User: The target is urease accessory protein UreF from Bacillales: MMSFLQVAQLVDSAFPTGAFSHSFGLETYVQEERIRTIPDFLTWMEGYIQGTVAPIEGAGVYWSAIWVPAYLQQSRQQSEKQEQEKIKSKLLDLSRRMTGTRLARESREGASKIGKRYLHTVQAVYPESLLGDYAAWIKHERGDANAAIVHGWICAFLQLTPHMAVLSFLYQTVNSMLQNLIRMWSLGQTDGQKIMTALFPLLEREAAAITAEPLLPSQMYTANVMQEIAAMRHESLYSRLFMS

The starting binder is a nanobody, numbered sequentially along its chain: QVQLVESGGGLVQAGDSLRLSCAASGRLSRMSAVAWFRQAPGKEREFVAAILNYRDITYYADSVRGRFTISKDNAKNTVNLRMNSLKSEDTAIYYCAAIRVRWDLDSDYLEIYFYWGQGTQVTVSS

Structure prediction before any mutation:
Amino acid sequence: MMSFLQVAQLVDSAFPTGAFSHSFGLETYVQEERIRTIPDFLTWMEGYIQGTVAPIEGAGVYWSAIWVPAYLQQSRQQSEKQEQEKIKSKLLDLSRRMTGTRLARESREGASKIGKRYLHTVQAVYPESLLGDYAAWIKHERGDANAAIVHGWICAFLQLTPHMAVLSFLYQTVNSMLQNLIRMWSLGQTDGQKIMTALFPLLEREAAAITAEPLLPSQMYTANVMQEIAAMRHESLYSRLFMS
Amino acid sequence: QVQLVESGGGLVQAGDSLRLSCAASGRLSRMSAVAWFRQAPGKEREFVAAILNYRDITYYADSVRGRFTISKDNAKNTVNLRMNSLKSEDTAIYYCAAIRVRWDLDSDYLEIYFYWGQGTQVTVSS
């Protein structure tokens, strides 16, 4: 009962979204008529979630949700202060890797703004979550605000499973984009819900895949390299050297 | 070091199917991804399709989505591109590329290495 209300709050549209930057997104594809029908949208959404959101952002949520519980258990043993520093280092490293997967400067800046907003809101709503520590680390050290890290953290604090943390993050991401589509196409509310329901199997499948075989932080860039290269129209593809 | 050899190109008619293969001298499983690019006369080389080592996740350019399928055969150390419903716009030299990402966060050092094949010509007549 309580965990359902907490998840419902976190994924609610009035709560700052943990969604992606829109620097290259759905609106552009719709305006360019690359997505023209509901089947086009579903195909595009599957590719986007499977190829970009789940392997990068979903893994970020997962690792945050896995590591934070040990950080929160800080008062029990003498070795816990060393463990806290180790976890801090891993979370800061993760934040830098997730930011680094975004080759376009505009995408990096957009993701950071979303992350900072989510962090501020969650800090205010759940001050006991110790997300103030993460905020301080970002301010004083090499790290970045990332909505996926914040989401994994707050879900761990609320004692939600890593699976639920990933699933709810994917849901919010998809729902946010669907609401944009509904607005752009003036869809009926019932048709919008039919589309959302049709996407549930994808969300469950991807959350299960992430929790079973999460992408390692050191491997994150590889999952997004083709998407980012394709989004960069230019010369970076042509100017790279053959390596011997 | 990896050397790549594309095969399977040729002259076909619009609507036909064709299968390209990319054979490698080194282990493709050590690469981050393998991709196909193409270059039409007078145009820039453009992305066609890619397959990641992680979970064999695939990516496609919008112009080929639904018509082309990229797949991996680890036993043969090859990556294949099945091209269905070919159009005259698909005429190009098709290049296989193995992609290795080297990322050193301590120095903010990111390199993306491409190992290119020689290319194979695909010509689609109307």

Advisor: All structures and effects on binding here are a model's predictions, not measurements.

User: Does the mutant with S32N, N53T and V101I improve binding?

Advisor: Yes, in the prediction, and it becomes the current lead. In CDR3, Ile101 keeps valine's contacts with target Tyr221 and Val225, adding Thr222 and a backbone hydrogen bond to Tyr221. Asn32 in CDR1 touches Thr222 as serine did, while CDR2 position 53 still has no steady contact. The larger isoleucine may fit better, but the pose also shifts and no change is isolated.

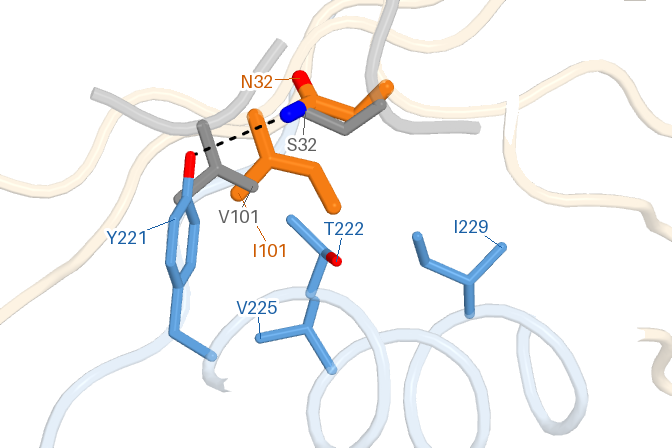
V101I and S32N near target Tyr221, Thr222 and Val225, with old side chains gray, new ones orange and target residues blue. In every panel, a dashed line is a polar contact in that particular model; some don't hold up in repeat predictions, and the text doesn't count them.

User: Should I prioritize I101A with L110G?

Advisor: No, predicted binding falls. Ala101 retains only target Tyr221. Leu110 in CDR3 lies against target Val225 and Leu241, whereas glycine makes just a backbone hydrogen bond to Gly100 in a shifted pose. Stripping away nonpolar surface probably costs packing.

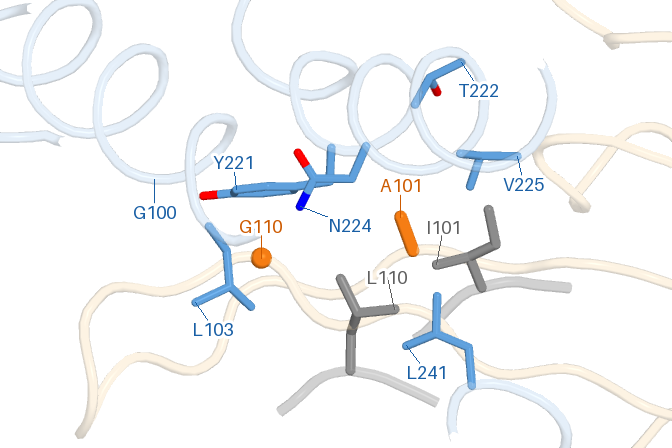
I101A and L110G near target Tyr221, Val225 and Leu241.

User: Do I101V, L110M and Y113M improve complementarity?

Advisor: No, modelled binding worsens. Val101 gives up target Thr222, Met110 keeps Val225 but loses Leu241, and Met113 in CDR3 drops tyrosine's contact with Tyr238. The replacements are all nonpolar, so shape seems to matter too.

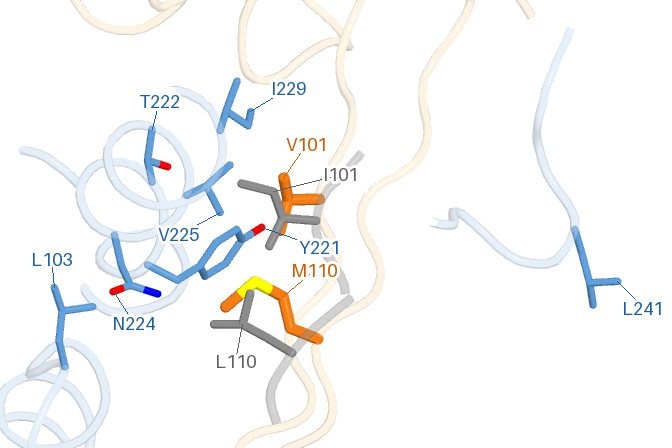
L110M and I101V near target Thr222, Val225 and Leu241.

User: Tell me plainly whether I99T with L110I helps or harms.

Advisor: It is predicted to harm binding severely, leaving no reliable pose. In the current lead, CDR3's Ile99 touches target Ile229. Threonine adds polarity there, and Ile110 branches closer to the backbone than leucine, so either could disturb the packing.

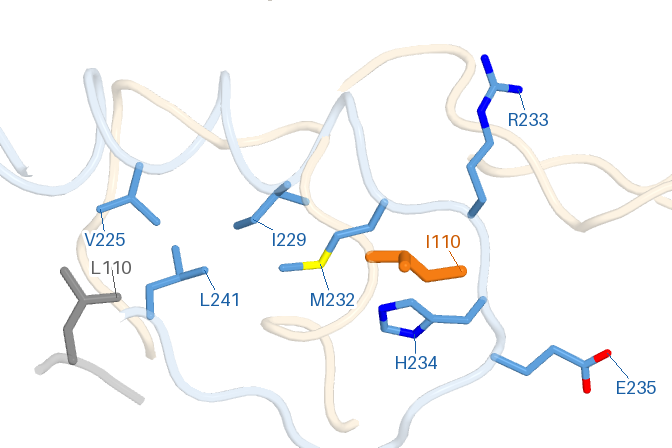
L110I overlaid on the lead's pose, near target Val225, Ile229 and Leu241.

User: Do N32H, Y54K and F114R raise, lower or preserve binding?

Advisor: They lower predicted binding sharply, with no dependable placement. The lead's Asn32 touches target Thr222, and its Tyr54 in CDR2 meets Leu215, Gln219 and Thr222. CDR3's Phe114 rests against target Ile229, Met232, Ser236 and Leu237. Replacing both rings with positive charges plausibly suits these uncharged patches poorly.

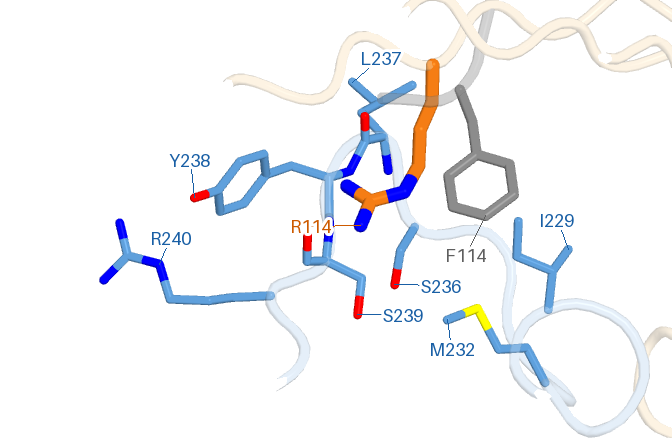
F114R overlaid on the lead's pose, near target Ile229, Met232 and Leu237.

User: What is the consequence of L52G with D108G?

Advisor: Decline, a steep one in the model, which cannot settle on a pose. The lead's Leu52 in CDR2 covers target Met226, and its Asp108 in CDR3 shares a backbone hydrogen bond with Met243. Glycines may remove packing and loosen both loops.

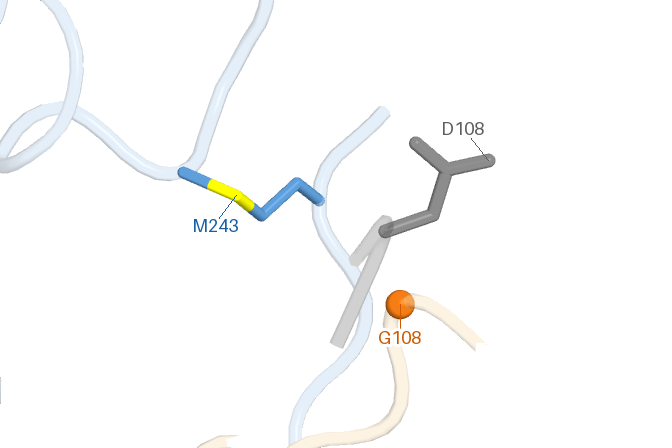
D108G overlaid on the lead's pose, near target Met243.

User: Do T53N, I101T and Y113E improve binding?

Advisor: No, computed binding is worse. Thr101 only grazes target Thr222, losing Tyr221 and Val225, and Glu113 loses Tyr238. Position 53 still makes no steady contact, and the pose shifts. Polar side chains appear to be poor substitutes in these packed spots.

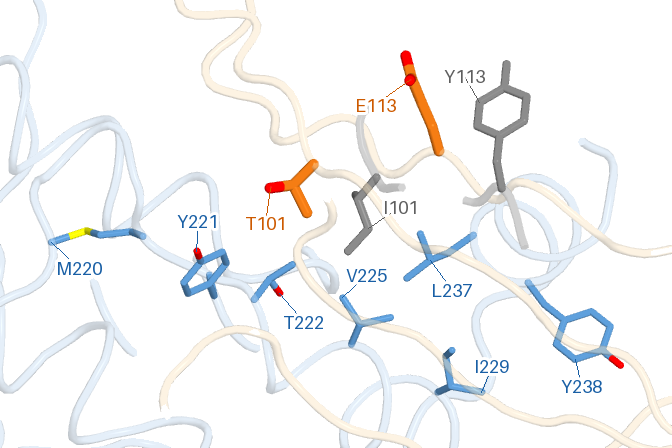
I101T and Y113E near target Tyr221, Val225 and Tyr238.

User: Is the mutant with I57F, I99A and L110S worth prioritizing?

Advisor: No, predicted binding drops heavily and no pose is trustworthy. The lead's Ile57 in CDR2 fits against target Pro55 and Leu215, where a ring might crowd. Ala99 and Ser110 offer less nonpolar surface to target Ile229, Val225 and Leu241.

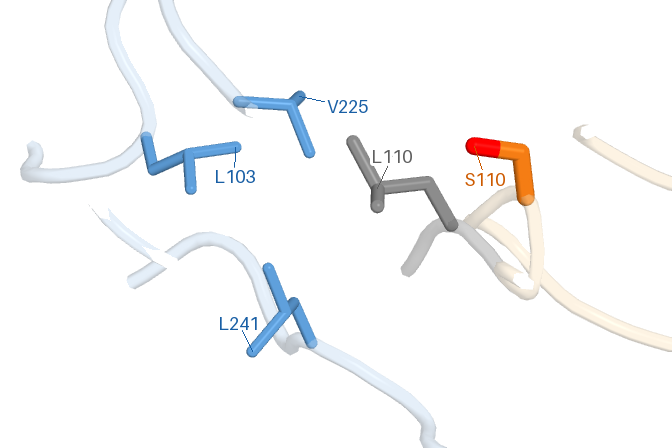
L110S overlaid on the lead's pose, near target Val225 and Leu241.

User: Do L52F, I57E and L110E give a better fit?

Advisor: No, modelled binding is far worse, and the placement is uncertain. Phe52 adds bulk where leucine meets target Met226. Glu57 and Glu110 put charges at positions facing hydrophobic target residues, where burying them would probably be costly.

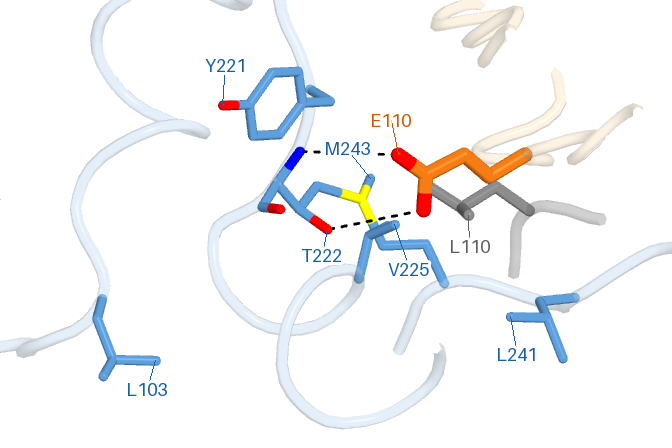
L110E near target Val225, Leu241 and Met243.

User: Does V34L with L105W help or harm?

Advisor: It helps greatly in the prediction, and this mutant becomes the current lead. In CDR3, Leu105 only brushes target Arg97, whereas Trp105 lies against Gly100, whose lack of a side chain may leave room for a ring. Position 34 in CDR1 has no steady contact before or after, though it could act indirectly. The pose shifts, and binder Asp62 gains a salt bridge to target Arg34.

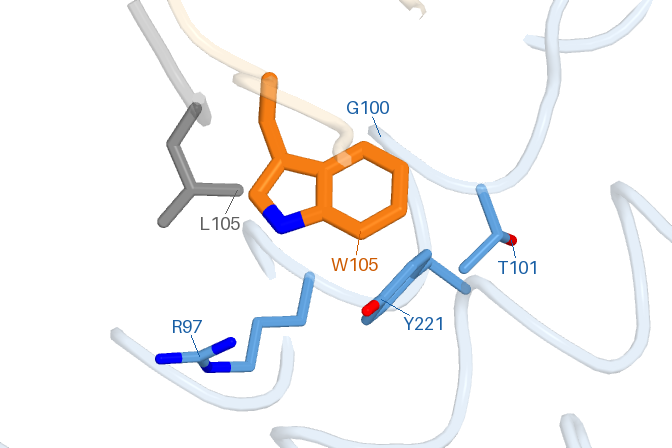
L105W near target Arg97, Gly100 and Thr101.

User: Which way do A50F, Y54F and Y59D move binding?

Advisor: They lower it greatly in the model. Within CDR2, Phe50 reaches target Met226 and Gln227, which alanine hardly does. Phe54 trades a hydrogen bond to target Thr222 for packing. Tyr59 hydrogen-bonds to the backbone of target Gly51 and covers Ala223, Met226 and Gln227, but Asp59 merely skims Gln227. That loss is the likeliest cause, though it is not isolated.

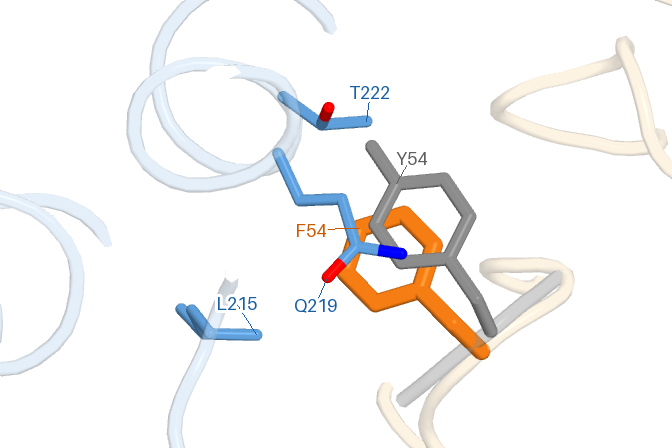
Y54F near target Leu215, Gln219 and Thr222.

User: Sum up Y54F, W105L and D106E.

Advisor: Improvement, as predicted, making this the current lead. Phe54 packs against target Leu215, Gln219 and Thr222, so tyrosine's hydrogen bond seems dispensable. Leu105 exchanges target Gly100 for Arg96 and Arg97, and Glu106 in CDR3 keeps aspartate's salt bridge to Arg142. The contacts don't single out a cause, but tryptophan is evidently not needed to hold the earlier gain.

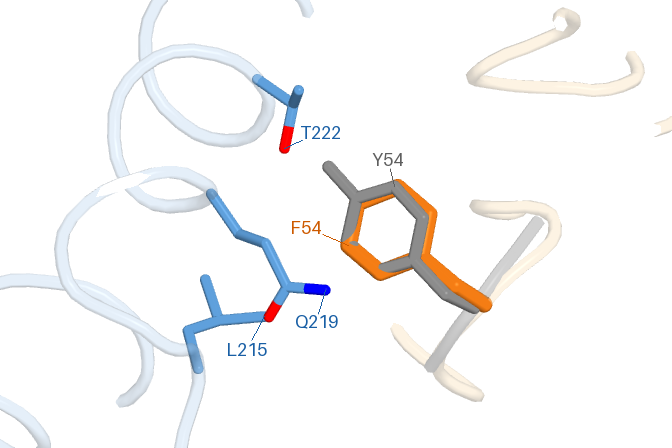
Y54F beside target Leu215, Gln219 and Thr222.

User: Do T58Y, I99L and F114V improve binding?

Advisor: No, predicted binding is much worse, in a different pose. CDR2's Thr58 hydrogen-bonds to target Gln50 through both backbone and side chain, while Tyr58 has no steady contact. Position 99 moves from target Met226 to Ile229 and Met232, and position 114 from Leu241 to Met232 and Ser236. These new contacts apparently fail to compensate.

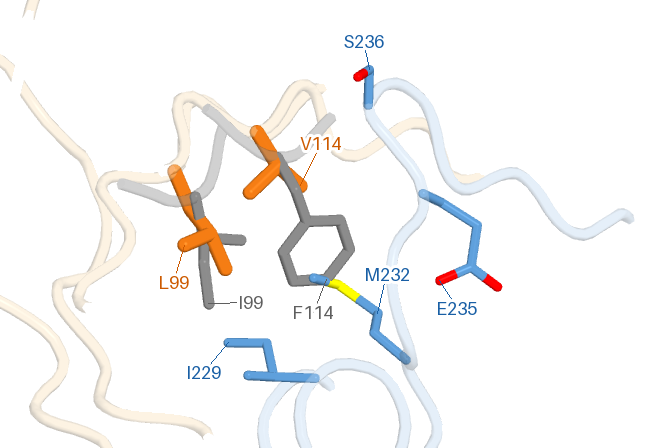
F114V and I99L near target Ile229, Met232 and Ser236, with the old binder overlaid on the new pose.

User: Should I prioritize F54Y, T58A and L105G?

Advisor: No, expected binding falls steeply. Tyr54 keeps target Leu215 and Gln219 but not Thr222. Ala58 loses both bonds to target Gln50, and Gly105 leaves Arg96 and Arg97, scarcely reaching Arg142. The pose shifts, perhaps because two loops lose their holds together.

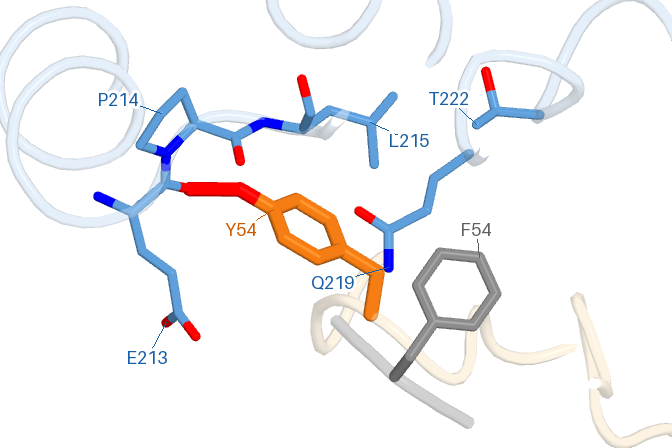
F54Y near target Leu215, Gln219 and Thr222.

User: Does N32D with F114P improve complementarity?

Advisor: No, computed binding worsens greatly, without a credible pose. Asp32 brings a charge to where asparagine meets target Thr222. Proline removes the ring that touches target Leu241 and may also distort the end of CDR3.

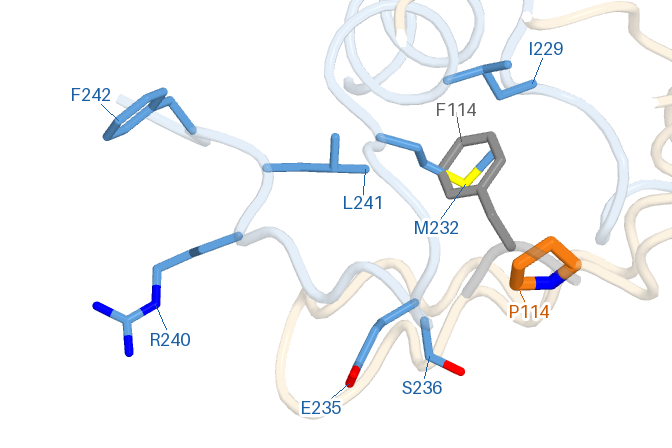
F114P near target Ile229, Met232 and Leu241.

User: Do R55Y, W103L and F114V help or harm?

Advisor: They harm predicted binding badly, leaving the pose unresolved. The lead's Arg55 in CDR2 hydrogen-bonds to the backbone of target Glu213 and Pro214, which tyrosine is unlikely to reproduce. CDR3's Trp103 covers target Gly100 and Tyr221, and Phe114 meets Leu241. Smaller side chains presumably leave gaps there.

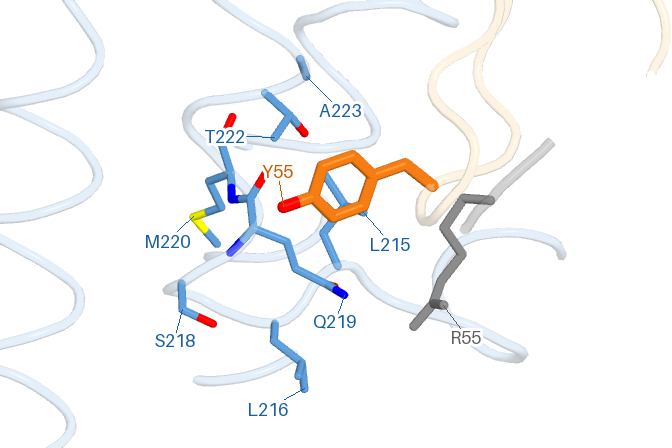
R55Y overlaid on the lead's pose, near target Leu215, Gln219 and Thr222.

User: Does I57T with L105F raise, lower or preserve binding?

Advisor: It lowers modelled binding markedly. Thr57 loses target Pro55 and Leu215 and hardly reaches Gln50, while neighboring Thr58 loses a hydrogen bond to Gln50. Phe105 keeps leucine's contacts with target Arg96 and Arg97, so position 57 is the likelier cause.

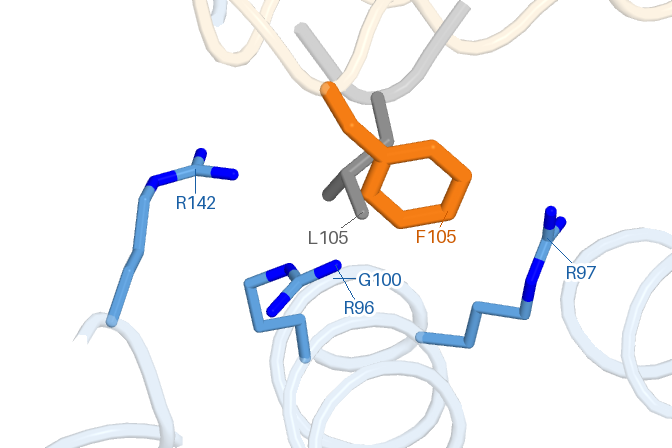
L105F near target Arg96, Arg97 and Gly100.

User: Which design is best overall, and what does this target want?

Advisor: The current lead carries S32N, V34L, N53T, Y54F, V101I and D106E, and is predicted to bind far better than the start: QVQLVESGGGLVQAGDSLRLSCAASGRLSRMNALAWFRQAPGKEREFVAAILTFRDITYYADSVRGRFTISKDNAKNTVNLRMNSLKSEDTAIYYCAAIRIRWDLESDYLEIYFYWGQGTQVTVSS

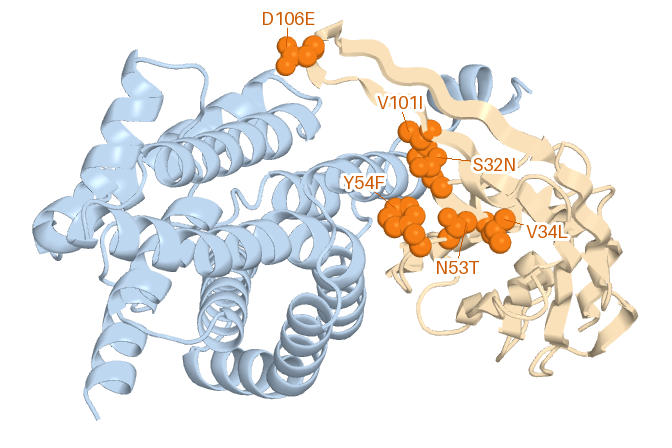
The final complex, with the target pale blue, the binder pale orange and side chains that differ from the start as orange spheres.

The predictions favor hydrophobic packing along the target's stretch from Tyr221 to Ala230, supplied by binder Ile99, Ile101, Trp103, Leu110, Ile112 and framework Phe47. Around it, they favor Phe54 and Ile57 against target Leu215, Leu105 against Arg96 and Arg97, and Phe114 against Leu241.

The favored polar contacts pair binder Arg55 with the backbone of target Glu213 and Pro214, Thr58 with Gln50, and Tyr59 with the backbone of Gly51. Acidic binder residues at 62 and 106 meet target Arg34 and Arg142.

The predictions disfavor shrinking the packing residues, making them polar or charged, and putting glycine or proline at contacting loop positions. Even similar hydrophobic replacements at 99 and 110 appear only in mutants predicted to be worse. Because every mutant combines changes, each single-position preference remains an inference.